The target is a bacterial ChrR cupin-like domain-containing protein.

Target sequence: MNKVNCMYPESLDWKAVDEGVEMAILRFEPGEVRALLRFAQGKGYPRHRHPEGEEVFVIDGIYEDMGVSYGPGSYLYYPPNSDHAPTSPTGCTILVISPVSPIKI

Starting antibody Fv, numbered sequentially along each chain: VH: QVQLVQSGGGLVQPGGSLRVSCAASGFTEPAPFSDWVRQAPGKGFEWVGRSMRFEKVETTEYAASVRGRFTISRHTSEDLLYLELNTVKTEDTAVYFCARWAYYEDSSGRRSYFLGIWGQGTMVTVSS VL: DIQMTQSPSSVSASVGDRVIITCRASQGIYNKLAWYQQKPGRAPRLLIYDASKLLSGVPSRFSGRGSGTEFTLTINSLQPEDFATYYCQQYYEAPLTFGGGTKVEIK

Co-folded model of the target and the binder:
């Protein structure tokens, strides 16, 4: 039986990746990226591309992308080579799942 | 042709310090993962640690046996990696390899990742 | 840490023989297992990744099987150049861990 790996909220290592945007890595192995992103109110992540796609799950706050707002519980699938520059009018926390790191544009 | 070329190494006394370098050439994309693995004479392999880069975030992980004594760092150029061995012990004597992940992309665009590109190895001998 | 147990530790075989090497993981690793060949004084050479996928340029006499915790490397019809030590390695999670190796000696 496989051992459960656990990341507790208080042990997360939050690091700035842009102004008002922090990231905590949950799992980062070749072909597997899982991370939390935390946006301060009114901040966003700069335009980038996901070569192998991306999944986003909104945990808290409002995640806004391409003129659409998504609240907690929203699941988004971005197909391979999607590019976007998401923002958060309220501040938010999202779970990001992707096979690889995004590429800045 | 992609390759990893190592330099540095040699003889060091217990408690001393030493740097091993790994230069990458022929790669078309920055590597998000770079691993160090060692092999003591006549023995198997032990993973030493990893440098991980995700956007502007660079993190490192280390095997318990070297944590606190070894440091993995990256030169400002993205194609040069260092392993700094500090407070070395005789059990650190080994050939040290840098290794980089590669992938195969099938016709549907799916990628499989593997640790397929290895440097030639650098001998570090810790002896009084 | 995921322990990798490899057997046998050594094999004496003749050219043309079939050689089977086994590897057990202390927990499930799905198909995240690689097989390497290493000759003395050389870096290891990747043969098989994802348990069963043969790297380009590796002879088809090499094959891998398994998933979960049990894995095998088979050399069908051993050749003189196959004298080497073989290692399994899991990459499901860090720390990356290796089997103890199997030295294949030509009789």
């Amino acid at each position: 039986m496989n051992k459960v790996n656990c990341m507790y909220p208080e042990s997360l290592d939050w690091k700035a990746v842009d102004e008002g945007v922090e990231m905590a890595i949950l799992r980062f192995e070749p072909g597997e990226v899982r991370a939390l992103l935390r946006f301060a109110q009114g901040k966003g992540y700069p335009r980038h591309r996901h070569p192998e796609g991306e999944e986003v799950f909104v945990i808290d706050g409002i995640y806004e992308d391409m003129g659409v707002s998504y609240g907690p519980g929203s699941y988004l699938y971005y197909p391979p080579n999607s590019d976007h520059a998401p923002t958060s009018p309220t501040g938010c926390t999202i779970l990001v799942i992707s096979p690889v790191s995004p590429i800045k544009i | 042709q992609v390759q990893l070329v190592q330099s540095g190494g040699g003889l060091v006394q217990p408690g001393g310090s030493l740097r091993v370098s790994c230069a990458a050439s022929g790669f078309t994309e920055p590597a998000p993962f770079s691993d160090w693995v060692r092999q003591a004479p006549g023995k198997g392999f032990e993973w030493v640690g990893r440098s991980m880069r995700f956007e502007k975030v660079e993190t490192t992980e280390y095997a318990a046996s070297v944590r606190g004594r070894f440091t993995i760092s990256r030169h400002t150029s993205e194609d040069l990696l260092y392993l700094e061995l500090n407070t070395v012990k005789t059990e650190d004597t080994a050939v040290y390899f840098c290794a980089r992940w590669a992938y195969y992309e099938d016709s549907s665009g799916r990628r499989s990742y593997f640790l397929g590109i290895w440097g030639q190895g650098t001998m570090v001998t810790v002896s009084s | 840490d995921i322990q990798m147990t490899q057997s046998p530790s050594s094999v004496s075989a003749s050219v043309g023989d079939r050689v089977i090497i086994t590897c057990r993981a202390s927990q499930g690793i799905y198909n995240k297992l690689a097989w390497y060949q290493q000759k003395p004084g050389r870096a290891p050479r990747l043969l098989i990744y994802d348990a069963s996928k043969l790297l380009s340029g590796v002879p088809s006499r090499f094959s891998g099987r398994g998933s979960g915790t049990e894995f095998t490397l088979t050399i069908n019809s051993l050749q003189p150049e196959d004298f080497a030590t073989y290692y399994c390695q899991q990459y499901y999670e860090a720390p990356l861990t290796f089997g103890g190796g199997t030295k294949v000696e030509i009789k």

All structures and binding changes described here came from computational prediction, not from laboratory measurement.

## Candidate 1

For light G28V/Y92R, predicted binding was about level with the starting design, which remained the baseline. Light Val28 kept the backbone hydrogen bond to target Asn2. Light Arg92 lost the one to target Arg27 and put a like charge beside it, at little apparent cost.

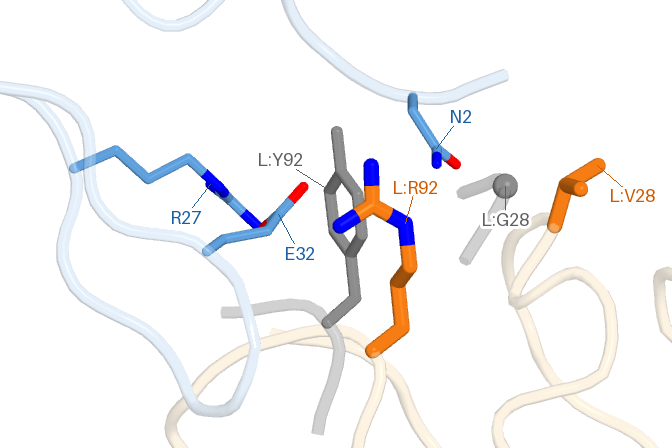
Light G28V/Y92R near target Asn2, Arg27 and Glu32, with old side chains gray, new ones orange and target residues blue. The close-ups each come from a single predicted structure, whose polar contacts are dashed; the text counts only contacts that most of the models share.

## Candidate 2

Heavy F54I/Y113T made little difference to predicted binding and was not kept. In CDR-H2, Ile54 retained target Met23, Phe28 and Ser101, trading Val33 and Pro102 for Ile25. In CDR-H3, Thr113 still touched target Pro30 but lost the tyrosine's contacts with Gly31, Val100 and Glu52.

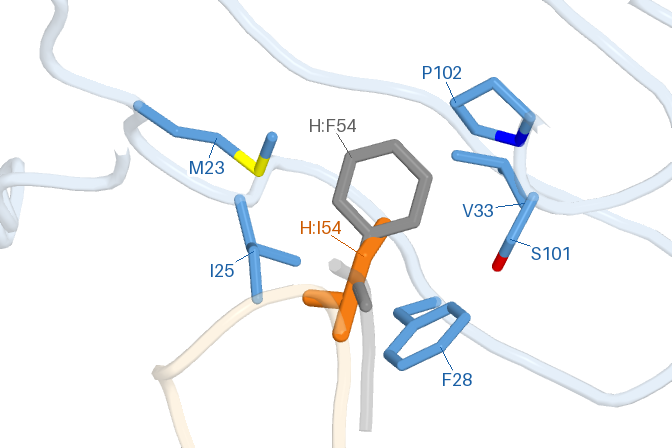
Heavy F54I with target Met23, Ile25, Phe28 and Val33.

## Candidate 3

Under heavy E58D/Y113H, predicted affinity held roughly steady, and the baseline stood. Either acid at heavy 58 only grazed target Lys15. Heavy His113 preserved the contact with target Gly31 and the hydrogen bond to Glu52, while releasing Pro30 and Val100.

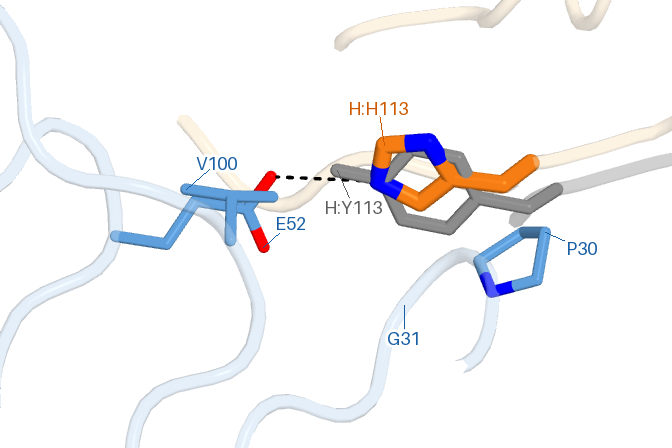
Heavy Y113H with target Pro30, Gly31, Glu52 and Val100.

## Candidate 4

Heavy E55Y/Y113H was predicted to be beneficial and became the baseline. Heavy Glu55 had hydrogen-bonded to target Tyr45 and lain against Tyr45 and Pro102. Tyrosine kept that packing, extended it to target Val17, Met23 and Leu37, and hydrogen-bonded to Glu54 and, through backbone, Ser101. Heavy His113 touched only target Gly31. Since Y113H had already appeared in a neutral pair, the likelier source of the gain was an aromatic ring filling a largely hydrophobic site.

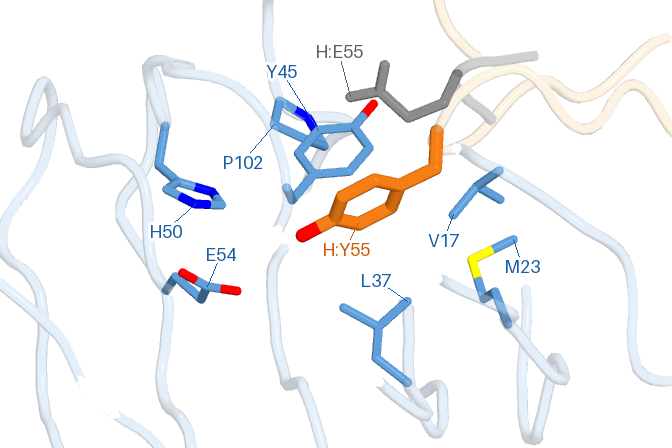
Heavy E55Y with target Val17, Met23, Leu37, Tyr45 and Glu54.

## Candidate 5

For heavy R50D/Y55P, the prediction was a large loss of binding, and the pair was dropped. The variant could not be placed reliably, so its contacts were unknown. Heavy Arg50 had formed a salt bridge with target Glu29, which aspartate would probably repel. Proline removed the ring of heavy Tyr55 and may also have distorted CDR-H2.

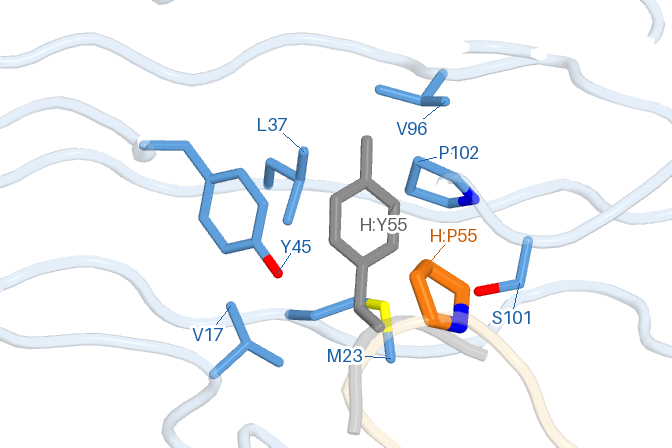
Heavy Y55P, laid onto the earlier design's pose, with target Val17, Met23, Leu37 and Tyr45.

## Candidate 6

Heavy S34D/K56E made predicted binding much stronger and was carried forward. Heavy Lys56 had paired with target Asp18 but sat near Lys104. Glutamate instead formed a salt bridge with Lys104, hydrogen-bonded to target Tyr45 and rested against Val17 and Tyr45. These contacts may have helped in this setting, although an indirect effect of heavy Asp34 could not be excluded. Like the serine before it, that CDR-H1 residue made no consistent target contact.

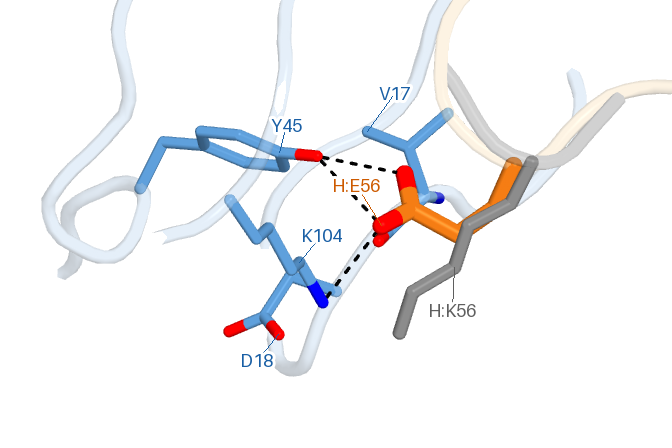
Heavy K56E with target Val17, Asp18, Tyr45 and Lys104.

## Candidate 7

With heavy F33M/R111N, predicted affinity rose, giving a new baseline. In CDR-H1, Met33 covered target Phe28, Glu29 and Pro30, as phenylalanine had. In CDR-H3, Asn111 replaced a salt bridge to target Glu52 with a hydrogen bond. Elsewhere, heavy Glu29 gained a salt bridge to target Arg49, and heavy Phe54 reached Ala35, suggesting that the loops had settled into a better fit.

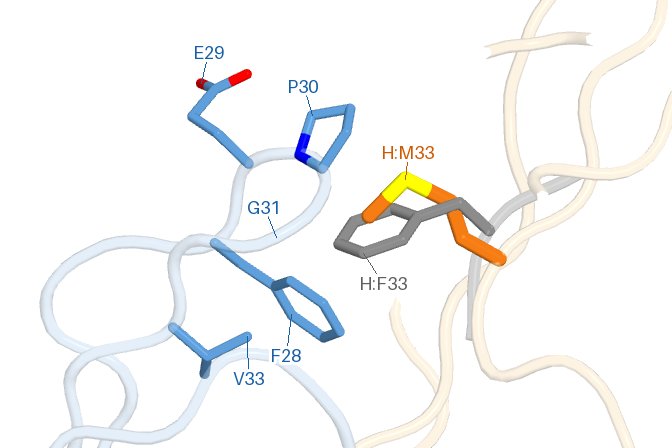
Heavy F33M with target Phe28, Glu29 and Pro30.

## Candidate 8

Heavy F54Y/E56R was computed to be strongly detrimental and was discarded. Heavy Tyr54 lost the phenylalanine's contacts with target Ala35, Val96 and Ser98, perhaps because its hydroxyl fitted poorly in that mostly nonpolar pocket. Heavy Arg56 gave up the glutamate's interactions and brought a positive charge near target Lys104. Either mutation could have been responsible.

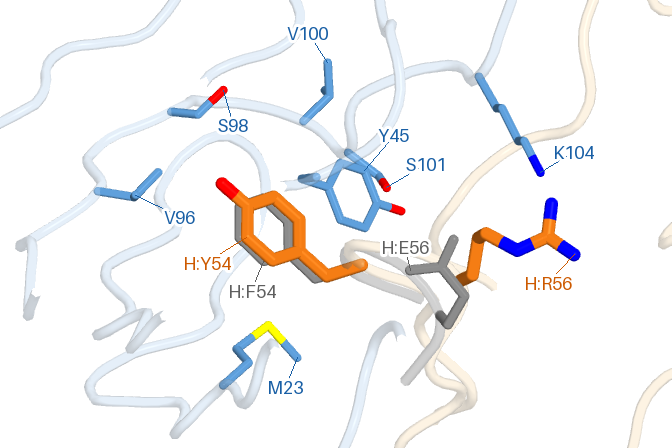
Heavy F54Y/E56R with target Met23, Tyr45, Val96, Ser98 and Lys104.

## Candidate 9

For heavy E56K/Y103W, predicted binding fell far below the baseline, which was retained. Heavy Lys56 kept target Val17 but lost Tyr45 and Lys104. In CDR-H3, Tyr103 had lain against target Glu52, whereas the bulkier tryptophan scarcely reached it. The cost could not be divided between the two sites.

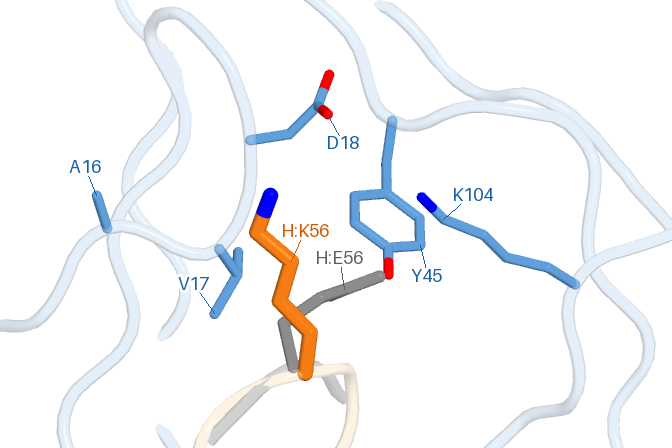
Heavy E56K with target Val17, Asp18, Tyr45 and Lys104.

## Candidate 10

Heavy E29K/E56K made predicted binding much weaker and was set aside. Reversing the charge at heavy 29 removed the salt bridge to target Arg49 and the contact with Ile103. Heavy Lys56 only brushed target Val17 and Asp18. Both acids had faced basic target residues, so losing the two pairings together may have mattered.

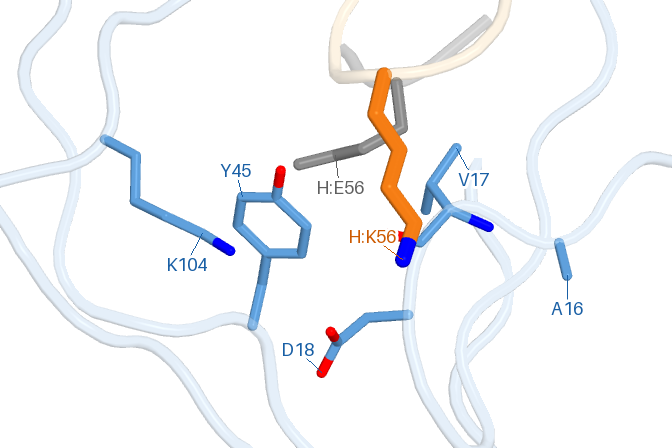
Heavy E56K with target Ala16, Val17, Asp18 and Lys104.

## Candidate 11

Under heavy E29D/Y103F, predicted affinity barely moved, leaving the baseline unchanged. Heavy Phe103 still leaned on target Glu52 without a hydroxyl. The shorter heavy Asp29 lost target Arg49 and Ile103, which suggested that this salt bridge was dispensable.

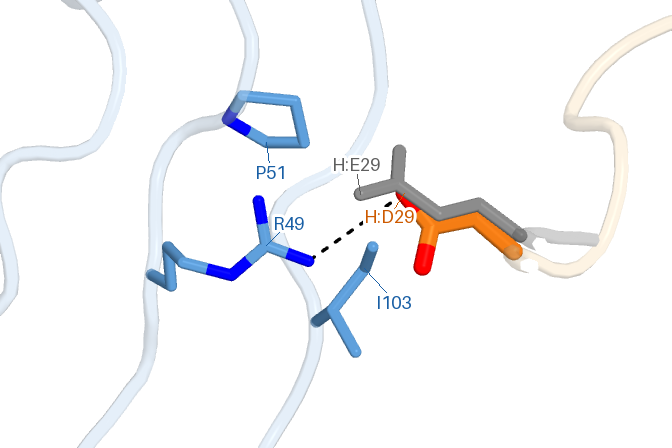
Heavy E29D with target Arg49, Pro51 and Ile103.

## Candidate 12

The predicted verdict on heavy M52G/H113Y was favorable, and it became the baseline. Heavy Gly52 largely gave up the methionine's contact with target Phe28, but heavy Thr59 now met that ring. The restored heavy Tyr113 lay on target Pro30 and Gly31 without the histidine's hydrogen bond to Glu52, while heavy Tyr103 gained one. Glycine may have given CDR-H2 room to repack, though its effect was not isolated.

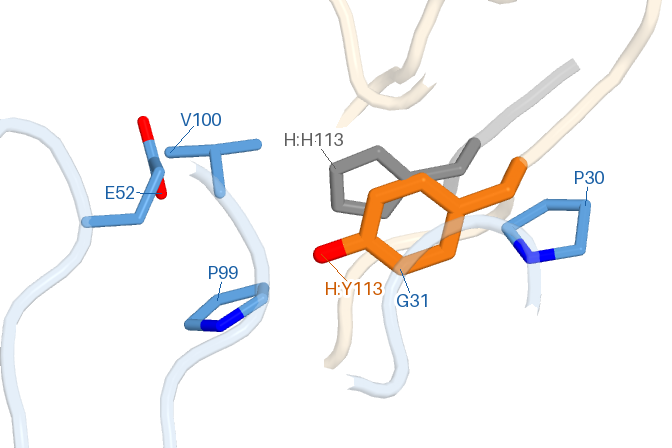
Heavy H113Y with target Pro30, Gly31 and Glu52.

## Candidate 13

For heavy R50S/F54I, the modelled result was a large loss of binding, so neither mutation was kept. Heavy Ser50 lost both the salt bridge to target Glu29 and the contact with Pro30. Heavy Ile54 held target Met23, Ile25, Phe28 and Val33 but no longer reached Ala35, Val96, Ser98, Val100 or Ser101. Because F54I had been tolerated in candidate 2, suspicion fell on the missing arginine, although Phe54 had since acquired more contacts to lose.

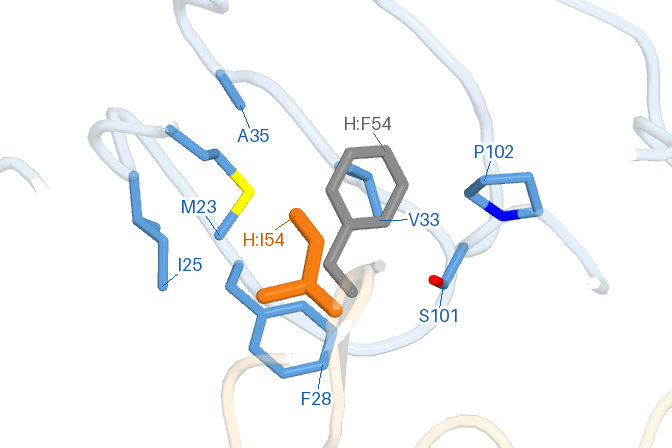
Heavy F54I with target Met23, Ile25, Phe28, Val33 and Ala35.

## Candidate 14

Heavy E56K/E58I made predicted binding stronger and was adopted. Heavy Lys56 again kept target Val17 while losing Tyr45 and Lys104, and heavy Ile58, like glutamate, only skimmed target Lys15. Heavy Glu29, Pro30 and Phe54 gained contacts with target Pro51, Ser101 and Pro102, respectively. The mutated residues' own contacts did not explain the improvement. Since E56K had twice accompanied large losses, its effect apparently depended on the surrounding sequence, or the partner mutations had dominated.

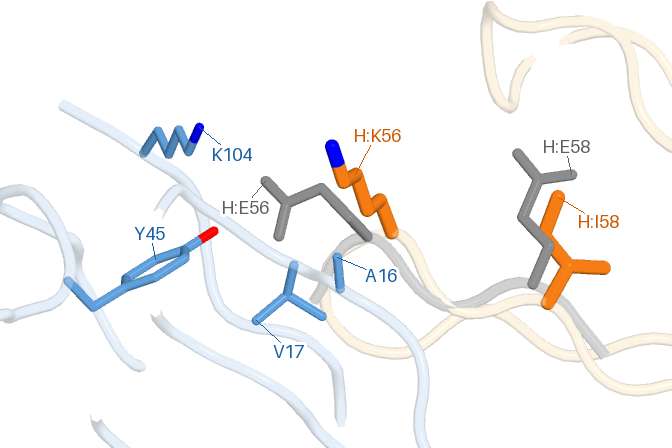
Heavy E56K/E58I with target Ala16, Val17, Tyr45 and Lys104.

## Candidate 15

With heavy I58E/N111R, predicted affinity dropped sharply, and the baseline stayed. Heavy Glu58 made no stable contact, while heavy Arg111 turned the hydrogen bond to target Glu52 back into a salt bridge. Meanwhile, CDR-H1 lost its contacts with target Arg49, Pro51 and Ser101. The longer side chain may have displaced the neighboring loop, but the reversion at heavy 58 could also have contributed.

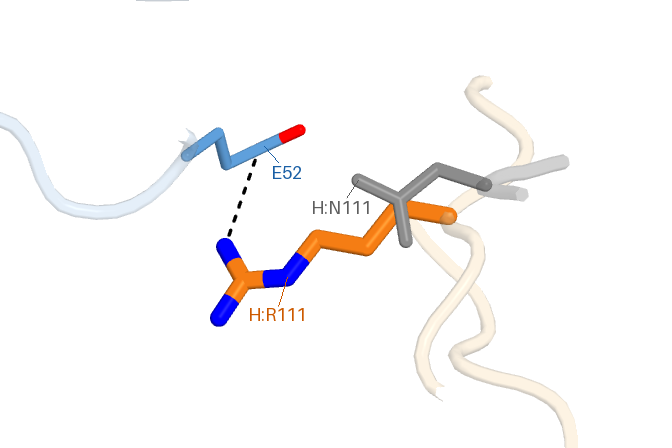
Heavy N111R with target Glu52.

## Candidate 16

Heavy G52F/Y113R was predicted to be highly detrimental and was not retained. Heavy Phe52 added packing against target Ile25 and Phe28. Heavy Arg113 kept target Gly31 and added Pro30 and a salt bridge to Glu52. Yet CDR-H1 again lost target Arg49, Pro51 and Ser101, suggesting that the local gains came at the expense of overall fit.

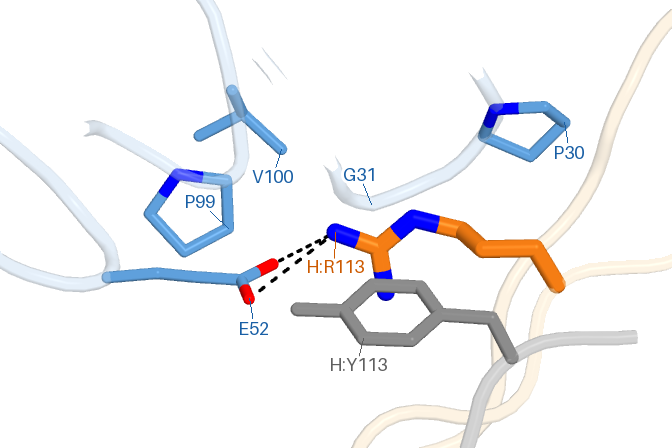
Heavy Y113R with target Pro30, Gly31 and Glu52.

## What the predictions favored

Candidate 14 was the best design, with a confidently modelled interface and predicted binding far stronger than at the start. Its net mutations were heavy F33M/S34D/M52G/E55Y/E58I/R111N.

Final sequence: VH: QVQLVQSGGGLVQPGGSLRVSCAASGFTEPAPMDDWVRQAPGKGFEWVGRSGRFYKVITTEYAASVRGRFTISRHTSEDLLYLELNTVKTEDTAVYFCARWAYYEDSSGRNSYFLGIWGQGTMVTVSS VL: DIQMTQSPSSVSASVGDRVIITCRASQGIYNKLAWYQQKPGRAPRLLIYDASKLLSGVPSRFSGRGSGTEFTLTINSLQPEDFATYYCQQYYEAPLTFGGGTKVEIK

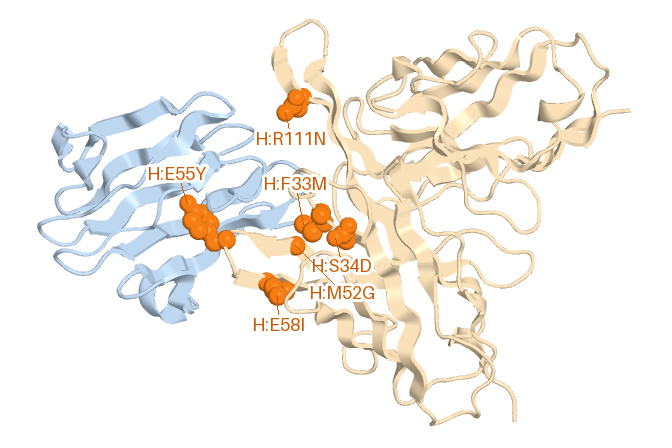
The final complex, with the target pale blue, the binder pale orange and side chains that differ from the start as orange spheres.

The predictions favored an interface carried by the heavy chain, with aromatic CDR-H2 residues on the target's hydrophobic surface. Heavy Phe54 filled the site around target Met23, Ile25, Phe28 and Val96, and heavy Tyr55 lay against Val17, Tyr45 and Pro102. Heavy Arg50 supplied a positive partner for target Glu29, beside the nonpolar heavy Met33 on Phe28 and Pro30. At target Glu52, neutral hydrogen bonds from heavy Tyr103 and Asn111 sufficed. The best design also had glycine at heavy 52 and isoleucine at 58. Heavy 113 tolerated several side chains, and heavy 56 showed no consistent charge preference.

Because mutations came in pairs, the warnings were provisional. The predictions argued against replacing heavy Arg50, adding a hydroxyl at heavy 54, or placing proline at 55, lysine at 29, tryptophan at 103 or a bulky ring at 52. They also disfavored introducing arginine at heavy 111 or 113 merely to pair with target Glu52.